The target is the BEN domain-containing protein from *Cotesia glomerata*; the sequence used may be one domain of it.

Target sequence: MISRKWPFFRYEVEIGHEGSGVLVSRAQWETANSRNSFQNMAVSLVSSLFENEVLLASNLRGGKSRIDKNAQRKPGLDATIISAITETVKNKFPADYKRTLFGMAINNHLTDLRRKNKVAAAAVADAAVGDEGQNQQG

Starting binder sequence, 88 residues: SSDDEEEAERRYKIYKIIAPLIDAAEAEMAAANGADADGDDKSDKKIILAVLRALNKSPDSEITREMKEMLLNYLEDFDDDDAEELLQ

The structures here are computed models, and the calls on binding reflect only how good each interface was predicted to be; no experiment stands behind either.

## Design 1: aspartate 80 to glutamate

Aspartate 80 to glutamate was predicted to be tolerated, with binding about level with the starting design, which stayed the parent. Residue 80 lies in the loop after the binder's helix 3. In the parent, Asp80 packed against the target's Arg66. Glu80 kept that contact and also reached the target's Lys69, packing on it and forming a salt bridge. The acid was conserved, and its longer side chain probably explains the extra reach. Elsewhere, the backbone of the binder's Asp40 gained a hydrogen bond to the target's Arg99, and the binder's Glu76 came to rest on Ile67. None of these additions amounted to a predicted gain.

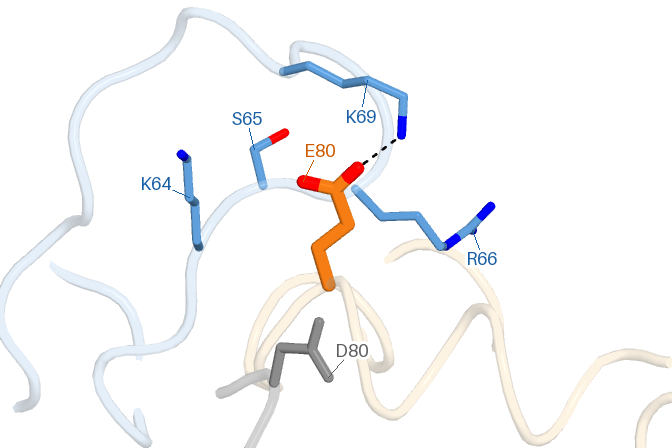
Close-up of aspartate 80 to glutamate, with the old side chain in gray, the new one in orange and the target's Lys64, Ser65, Arg66 and Lys69 in blue; the old binder is laid onto the new pose. These views use one predicted model apiece and draw its polar contacts as dashes; the description keeps to bonds found in a majority of the models.

## Design 2: glutamate 84 to histidine

Glutamate 84 to histidine left predicted affinity essentially unchanged, and the parent was kept. Residue 84 is in helix 4, near the binder's C-terminal end. Glu84 had no lasting contact with the target, and His84 only grazed the target's Arg66. With so little interaction before or after, a flat result is what one would expect: the side chain here probably sits too far out to matter much.

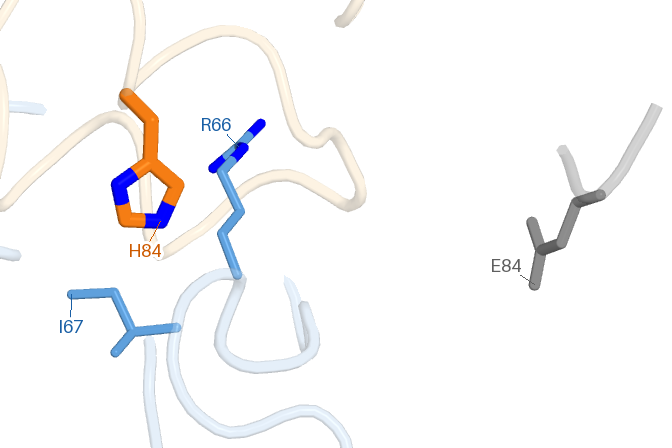
Close-up of glutamate 84 to histidine near the target's Arg66 and Ile67, with the old binder laid onto the new pose.

## Design 3: tyrosine 74 to arginine and phenylalanine 78 to aspartate

Tyrosine 74 was changed to arginine and phenylalanine 78 to aspartate. Predicted binding was weaker, so the pair was not carried forward. Tyr74, on helix 3, had packed on the target's Arg61, Gly103, Met104 and Asn107, with a hydrogen bond to Arg61. Arg74 held on to Gly103 and Met104 but lost Arg61 and Asn107. Just past the helix, Phe78 had packed on Arg61, whereas Asp78 made only slight contact with Arg61 and Lys64. The binder's Tyr12 also let go of the target's Gln39, while Ile48 gained packing on Thr100 and Asp77 a hydrogen bond to Asn107.

A likely factor is charge: an arginine at 74 has little reason to settle beside the target's Arg61, where an aromatic ring could. The two changes came together, so their shares in the loss are unknown.

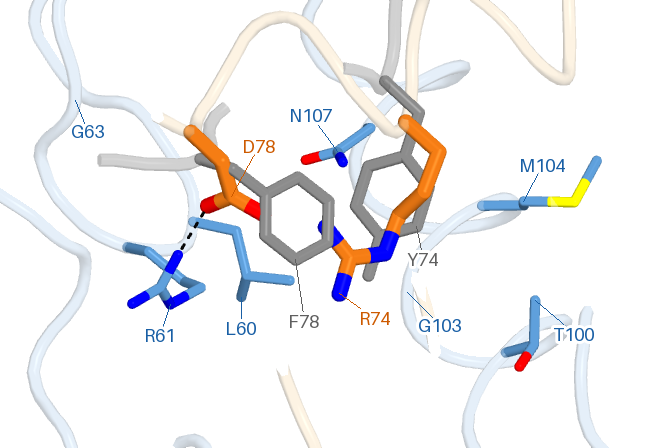
Close-up of tyrosine 74 to arginine and phenylalanine 78 to aspartate, with the target's Arg61, Gly103, Met104 and Asn107 among the residues drawn.

## Design 4: arginine 11 to tyrosine and methionine 70 to glutamine

Arginine 11 was changed to tyrosine and methionine 70 to glutamine. The combination was predicted to strengthen binding, and it became the new parent. On helix 1, Arg11 had packed on the target's Asp112 and formed a salt bridge with it. Tyr11 gave up the salt bridge but kept the packing, added a hydrogen bond to Asp112 and also covered Asn108. On helix 3, Met70 had packed on the target's Met104 and Asn108; Gln70 did the same and added a hydrogen bond to Asn108.

There were small costs. Tyr12 lost its packing on the target's Gln39, and the backbone of Asn73 lost a hydrogen bond to Asn107. The binder's Ile22, in turn, gained packing on Lys98. A polar side chain at 70 may suit the polar Asn108 better than methionine did, but the design does not show which change brought the gain.

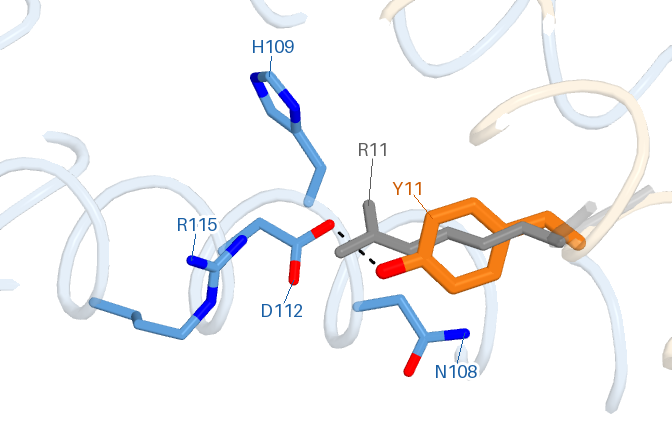
Close-up of arginine 11 to tyrosine beside the target's Asn108, His109, Asp112 and Arg115.

## Design 5: tyrosine 15 to glutamate

Tyrosine 15 to glutamate was predicted to be strongly damaging, and the parent did not change. Tyr15 is on helix 1, one turn along from Tyr11. It packed on the target's Gln39, Leu101, Met104 and Ala105 and hydrogen-bonded to Asn108. Glu15 kept only the contact with Leu101. The harm also showed elsewhere: the binder's Tyr11 lost its hydrogen bond to Asp112, and Asp77 lost both its salt bridge with Arg61 and its hydrogen bond to that residue's backbone. The probable reason is that a charged side chain, smaller than tyrosine, is a poor match for a largely apolar pocket.

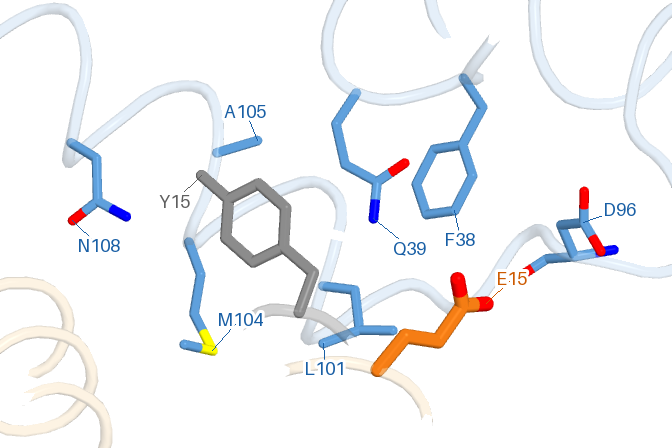
Close-up of tyrosine 15 to glutamate, with the target's Gln39, Leu101, Met104, Ala105 and Asn108 among the residues drawn.

## Design 6: glycine 39 to alanine

Glycine 39 to alanine made no real difference to predicted binding, and the parent carried on. Gly39 is in the loop between helices 1 and 2, where its backbone hydrogen-bonded to the target's Arg99. In the alanine version that bond was gone, leaving a slight touch on Arg99. Since predicted binding held, this single backbone bond seems to contribute little; the binder's Asp41 and Asp44 also engaged Arg99 in the parent.

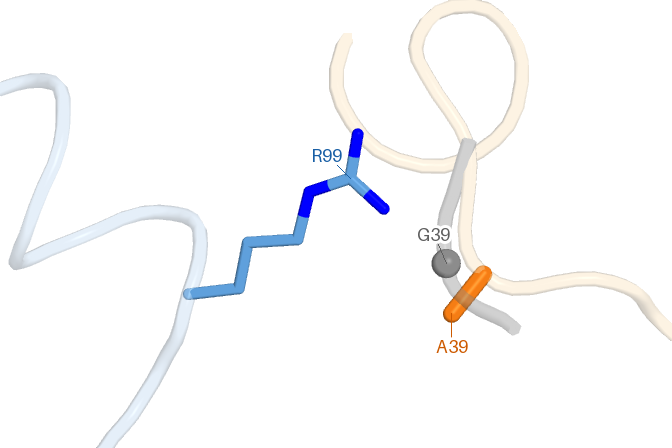
Close-up of glycine 39 to alanine next to the target's Arg99.

## Design 7: glutamate 76 to proline and aspartate 80 to proline

Glutamate 76 and aspartate 80 were both changed to proline. Predicted affinity decreased sharply, and the design was dropped. In the parent, Glu76, near the end of helix 3, formed a salt bridge with the target's Arg66 and packed on Ile67, while Asp80 in the following loop packed on Arg66. With the prolines in place, the model could not settle either residue reliably against the target, so no new contacts can be described. Proline disrupts helices and carries no charge, so the change at 76 in particular probably cost both shape and attraction to Arg66. The two were not tested apart.

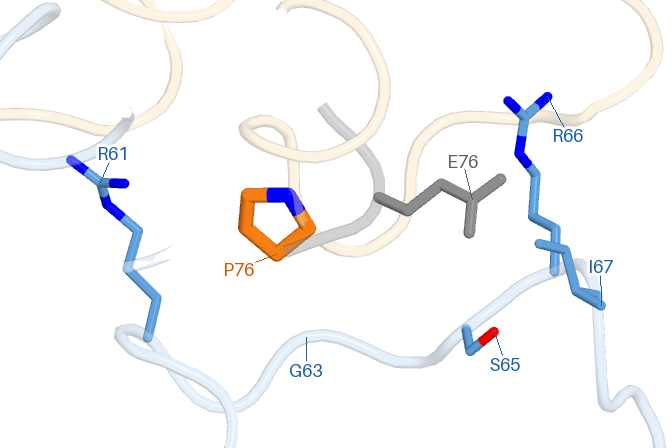
Close-up of glutamate 76 to proline, with the variant laid onto the parent's pose and the target's Arg61, Gly63, Ser65, Arg66 and Ile67 drawn.

## Design 8: isoleucine 18 to leucine and aspartate 44 to histidine

Isoleucine 18 was changed to leucine and aspartate 44 to histidine. The pair was predicted to be tolerated, with no advantage that would replace the parent. On helix 1, Ile18 had packed on the target's Leu101 and Met104; Leu18 kept only Met104. On helix 2, Asp44 had formed salt bridges with Arg61 and Arg99 and packed on Arg99. His44 lost the salt bridges but packed on Arg99 and Thr100.

Other contacts shifted too. The backbone bond from Gly39 to Arg99, the packing of Ile47 on Thr100 and the hydrogen bond from Tyr74 to Arg61 all disappeared, while Tyr74 gained packing on Thr100. On contacts alone a loss would have been the natural guess, and the model offers no clear reason why binding was predicted to hold.

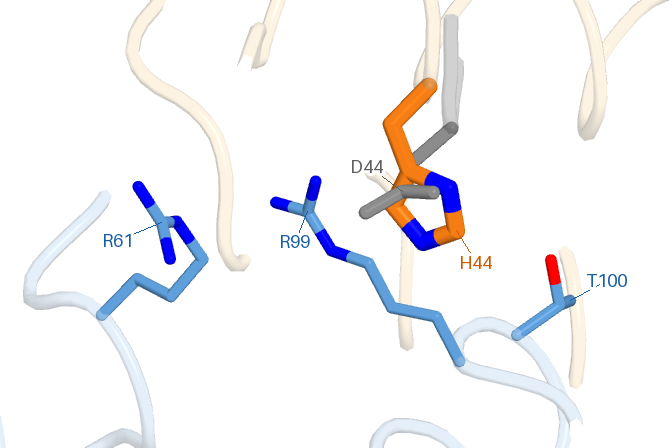
Close-up of aspartate 44 to histidine, with the target's Arg61, Arg99 and Thr100.

## Design 9: phenylalanine 78 to histidine and aspartate 79 to tyrosine

Phenylalanine 78 was changed to histidine and aspartate 79 to tyrosine. Together they were expected to hurt binding badly, and the parent remained in place. Both residues are in the loop after helix 3. His78 kept Phe78's packing on the target's Arg61 and added Asn107. Asp79, however, had formed a salt bridge with Arg73, and Tyr79 replaced it with no more than a light touch on Arg61.

Further away, the salt bridges from Asp41 to Arg99 and from Asp44 to Arg61 were lost, and packing on Thr100 passed from Ile47 to Ile48. The missing negative charge at 79, facing a basic part of the target, is a plausible cause, though histidine 78 cannot be cleared.

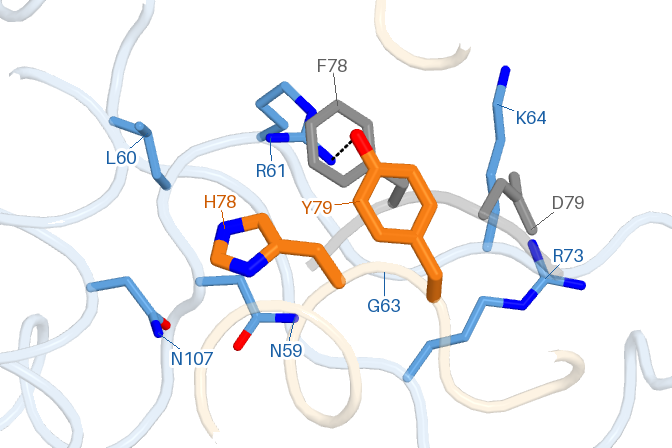
Close-up of phenylalanine 78 to histidine and aspartate 79 to tyrosine, with the target's Arg61, Arg73 and Asn107 among the residues drawn.

## Design 10: aspartate 38 to glutamate

Aspartate 38 to glutamate had a neutral predicted effect, and the parent was retained. Residue 38 is in the loop between helices 1 and 2, just before Gly39. Neither the aspartate nor the glutamate made a lasting contact with the target. The change also preserved the charge, so there was little in it to shift the prediction either way.

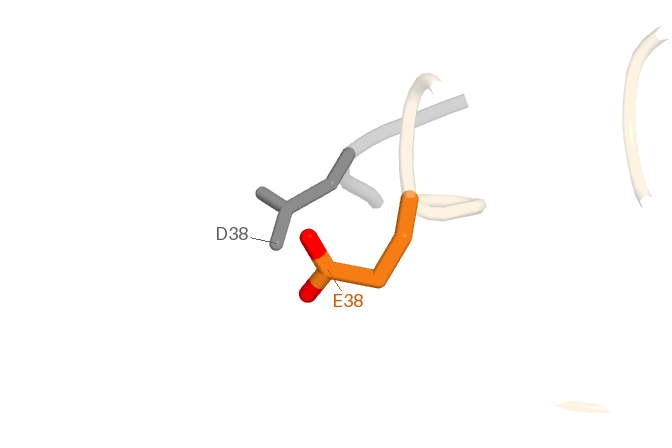
Close-up of aspartate 38 to glutamate, where no target residue is close enough to be drawn.

## Design 11: leucine 71 to arginine and phenylalanine 78 to aspartate

Leucine 71 was changed to arginine and phenylalanine 78 to aspartate. Predicted binding was much weaker, and neither change was kept. Leu71, on helix 3, had packed on the target's Met104, and Phe78 on Arg61. In the variant, the model found no trustworthy position for either new side chain at the interface. Replacing an apolar residue with a charged one beside Met104 is a likely source of trouble. Aspartate 78 had also been part of the weaker design 3, again with a partner, so its own effect remains open.

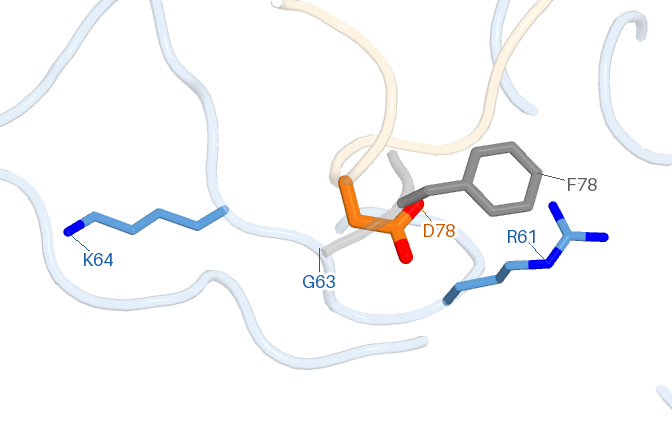
Close-up of phenylalanine 78 to aspartate, with the variant laid onto the parent's pose and the target's Arg61, Gly63 and Lys64 drawn.

## Design 12: tyrosine 11 to lysine and glutamine 70 to tyrosine

Tyrosine 11 was changed to lysine and glutamine 70 to tyrosine. Predicted affinity stayed about where it was, so the parent kept Tyr11 and Gln70. Lys11 exchanged Tyr11's packing on the target's Asn108 and Asp112, and its hydrogen bond to Asp112, for a salt bridge with Asp112. Tyr70 still packed on Met104 and Asn108 but lost glutamine's hydrogen bond to Asn108.

Around them, Tyr12 regained packing on Gln39 and the backbone of Asn73 regained its bond to Asn107, while Ile22 lost Lys98 and Ile47 lost Thr100. A positive charge suits Asp112, which may have offset some of the lost packing. As a pair, at least, these positions accepted a different kind of polar contact.

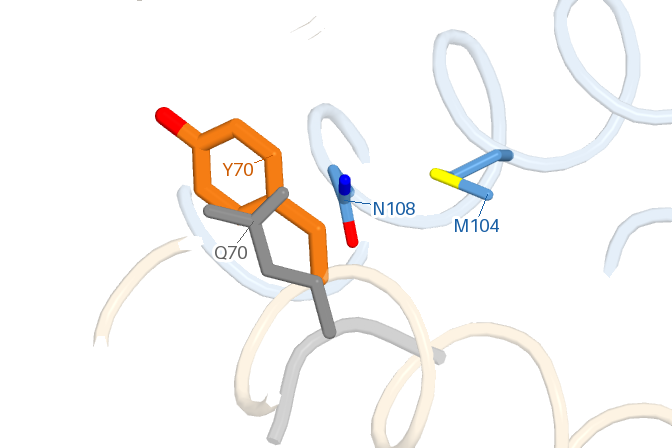
Close-up of glutamine 70 to tyrosine against the target's Met104 and Asn108.

## Design 13: tyrosine 12 to glutamine

Tyrosine 12 to glutamine was predicted to be advantageous, and the design became the new parent. Residue 12 is on helix 1, next to Tyr11. In the parent, Tyr12 had no lasting contact with the target. Gln12 hydrogen-bonded to the target's Ser37 and packed on Asn40. Both of those target residues are polar, so a polar, uncharged side chain is probably a better match than a large aromatic ring. As the only change made, it can be credited with the predicted gain.

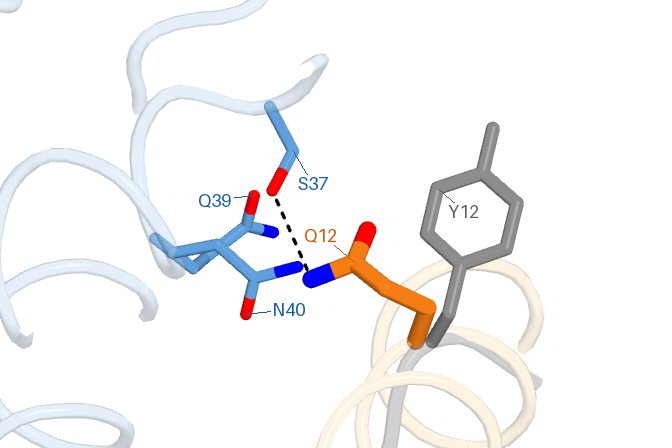
Close-up of tyrosine 12 to glutamine beside the target's Ser37, Gln39 and Asn40.

## Design 14: aspartate 38 to glutamate

Aspartate 38 to glutamate, now tried on the parent carrying Gln12, again left predicted binding about the same. The parent was unchanged. As before, neither side chain made a lasting contact with the target. The charge was the same and the surroundings were empty, which fits the lack of effect in both backgrounds.

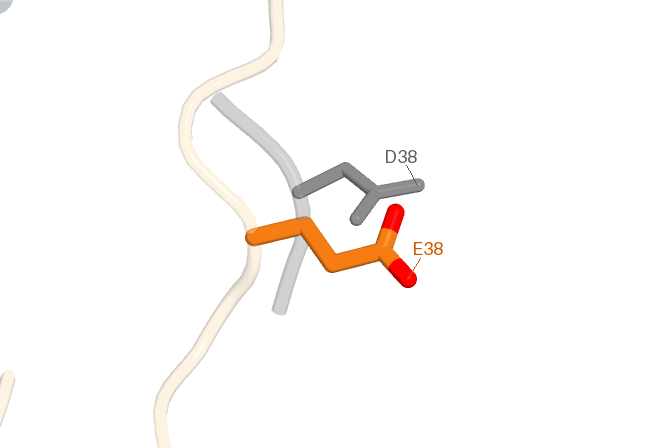
Close-up of aspartate 38 to glutamate in the parent with Gln12, with no target residue near enough to be drawn.

## Design 15: alanine 19 to proline and aspartate 38 to glutamate

Alanine 19 was changed to proline and aspartate 38 to glutamate. The result was predicted to be highly damaging, and the parent was kept. Ala19, on helix 1, had packed on the target's Lys98; Pro19 packed on Leu101 instead. The binder's Tyr11 lost both its packing on Asp112 and its hydrogen bond to it, and Gln12 lost its hydrogen bond to Ser37. Residue 38 still had no lasting contact.

Glutamate 38 had been neutral alone in this same parent, so the damage points to the proline. Proline fits poorly inside a helix, and a disturbed helix 1 would explain why contacts well away from residue 19 failed.

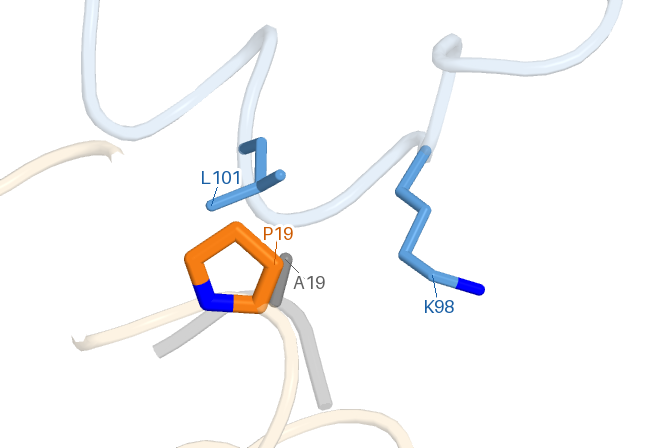
Close-up of alanine 19 to proline, with the target's Lys98 and Leu101.

## Design 16: tyrosine 15 to leucine

Tyrosine 15 to leucine was predicted to weaken binding greatly, and the parent stayed. Leu15 kept packing on the target's Gln39 but lost Tyr15's contacts with Leu101, Met104 and Ala105, along with the hydrogen bond to Asn108. On the same helix, Glu7 lost its salt bridge with Lys116, and Tyr11 lost its packing and hydrogen bond to Asp112. Leucine is apolar, so charge cannot be the complaint here. More likely it is too small to fill the space that tyrosine occupied, and it has no polar group for Asn108.

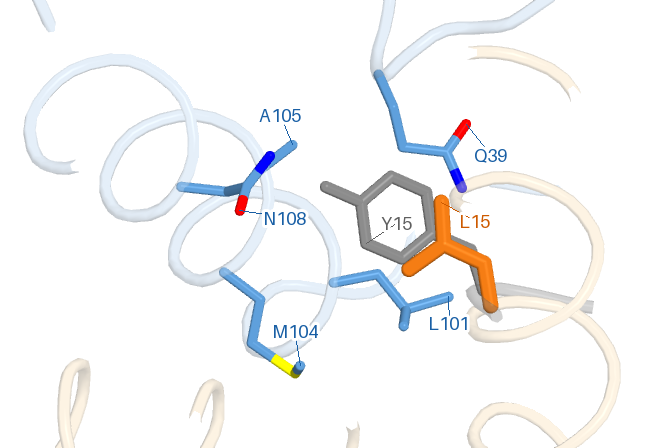
Close-up of tyrosine 15 to leucine, with the target's Gln39, Leu101, Met104, Ala105 and Asn108.

## Design 17: tyrosine 11 to arginine and glutamate 76 to proline

Tyrosine 11 was changed to arginine and glutamate 76 to proline. Predicted binding was far weaker, and the design was set aside. Arg11 still packed on the target's Asn108 but lost both of Tyr11's contacts with Asp112. Glu76 had packed on Ser65, while Pro76 only brushed Gly62. The binder's Gln12 lost Asn40, Ile47 lost Thr100 and Gln70 lost Met104, against one gain, a backbone hydrogen bond from Asn73 to Asn107.

Proline 76 had also been in the strongly weakened design 7. A proline near the end of helix 3 is therefore a reasonable suspect, although it had a partner both times.

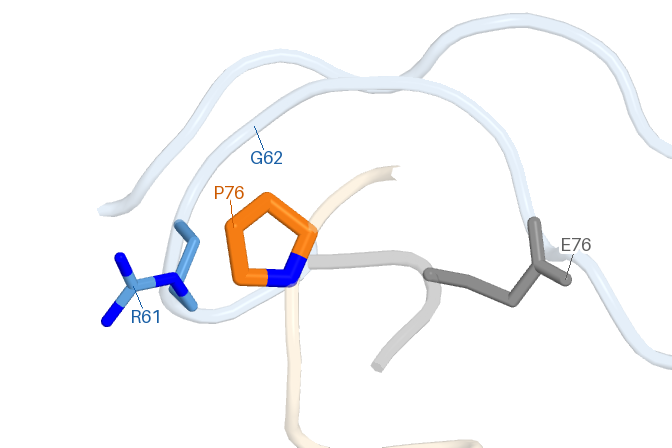
Close-up of glutamate 76 to proline near the target's Arg61 and Gly62, with the old binder laid onto the new pose.

## Design 18: glutamate 76 to lysine and aspartate 80 to glutamate

Glutamate 76 was changed to lysine and aspartate 80 to glutamate. The two were predicted to be tolerated, and the parent was not replaced. Glu76's packing on the target's Ser65 gave way to a hydrogen bond from the backbone of Lys76 to Arg73. Asp80 had packed on Arg66 and formed a salt bridge with it; Glu80 only skimmed Ser65. Losing that salt bridge might have been expected to cost something, and the contacts do not explain why it did not.

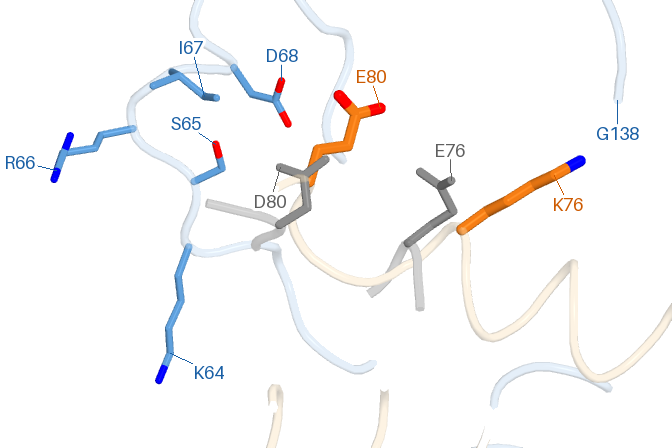
Close-up of aspartate 80 to glutamate and glutamate 76 to lysine, with the target's Ser65, Arg66 and Ile67 among the residues drawn.

## Design 19: alanine 8 to valine and leucine 71 to aspartate

Alanine 8 was changed to valine and leucine 71 to aspartate. Predicted affinity fell steeply, and the parent stood. Ala8, early in helix 1, had made only slight contact with the target's Asn40, while Leu71 on helix 3 packed on Met104. Neither replacement could be placed with confidence. A charged group facing Met104 is the likelier problem, as it may have been with arginine 71, but valine 8 was never tested alone.

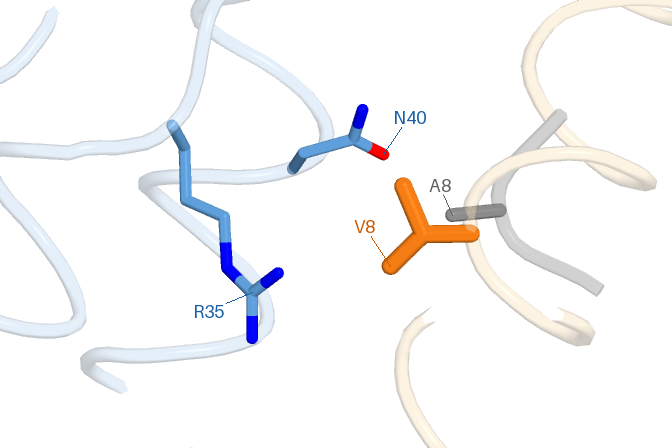
Close-up of alanine 8 to valine, with the target's Arg35 and Asn40.

## The final design

The best design overall was the parent set by design 13. It differs from the start by tyrosine 11, glutamine 12 and glutamine 70, and its predicted binding is far stronger than the starting design's.

Final binder sequence: SSDDEEEAERYQKIYKIIAPLIDAAEAEMAAANGADADGDDKSDKKIILAVLRALNKSPDSEITREMKEQLLNYLEDFDDDDAEELLQ

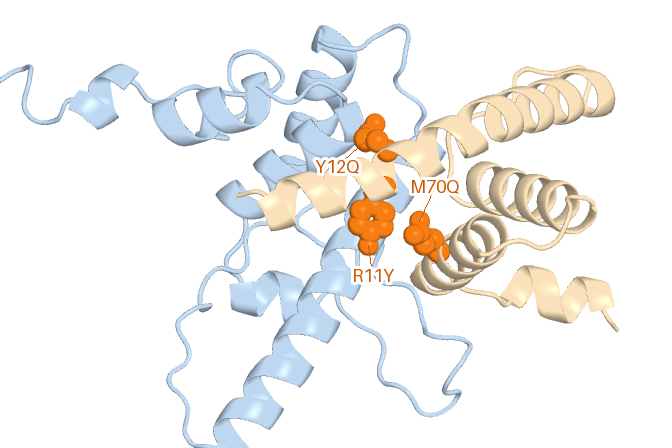
The whole final complex, with the target in pale blue, the binder in pale orange and the side chains that differ from the start as orange spheres.

## What this target wants from a binder

The predictions favor a binder whose helix 1 lies intact against the target, with tyrosine at 15 as its anchor. That position needs a large aromatic side chain that can also hydrogen-bond: glutamate and leucine each failed there on their own. Next to it, glutamine 12 suits the polar Ser37 and Asn40, the clearest single gain. Proline within this helix is best avoided.

On helix 3, the predictions favor an apolar residue at 71, against Met104. Both charged replacements went with large losses, though always beside another change. Tyrosine 74 and phenylalanine 78 also look worth keeping near Arg61, with the same caution. Positions 11 and 70 face Asn108, Asp112 and Met104 and seem to accept more than one polar side chain; tyrosine with glutamine did well, and lysine with tyrosine did about equally well.

The target's arginines and lysines around residues 61 to 73 and 98 to 99 make acidic side chains a sensible choice nearby. Aspartate 79 is the one to guard most, while 44 and 80 tolerated changes that cost them salt bridges. Proline at 76 is a poor bet, but lysine there was tolerated alongside glutamate 80. Positions 38, 39 and 84 had little influence in the small changes tried, so they offer room for adjustments made for other reasons.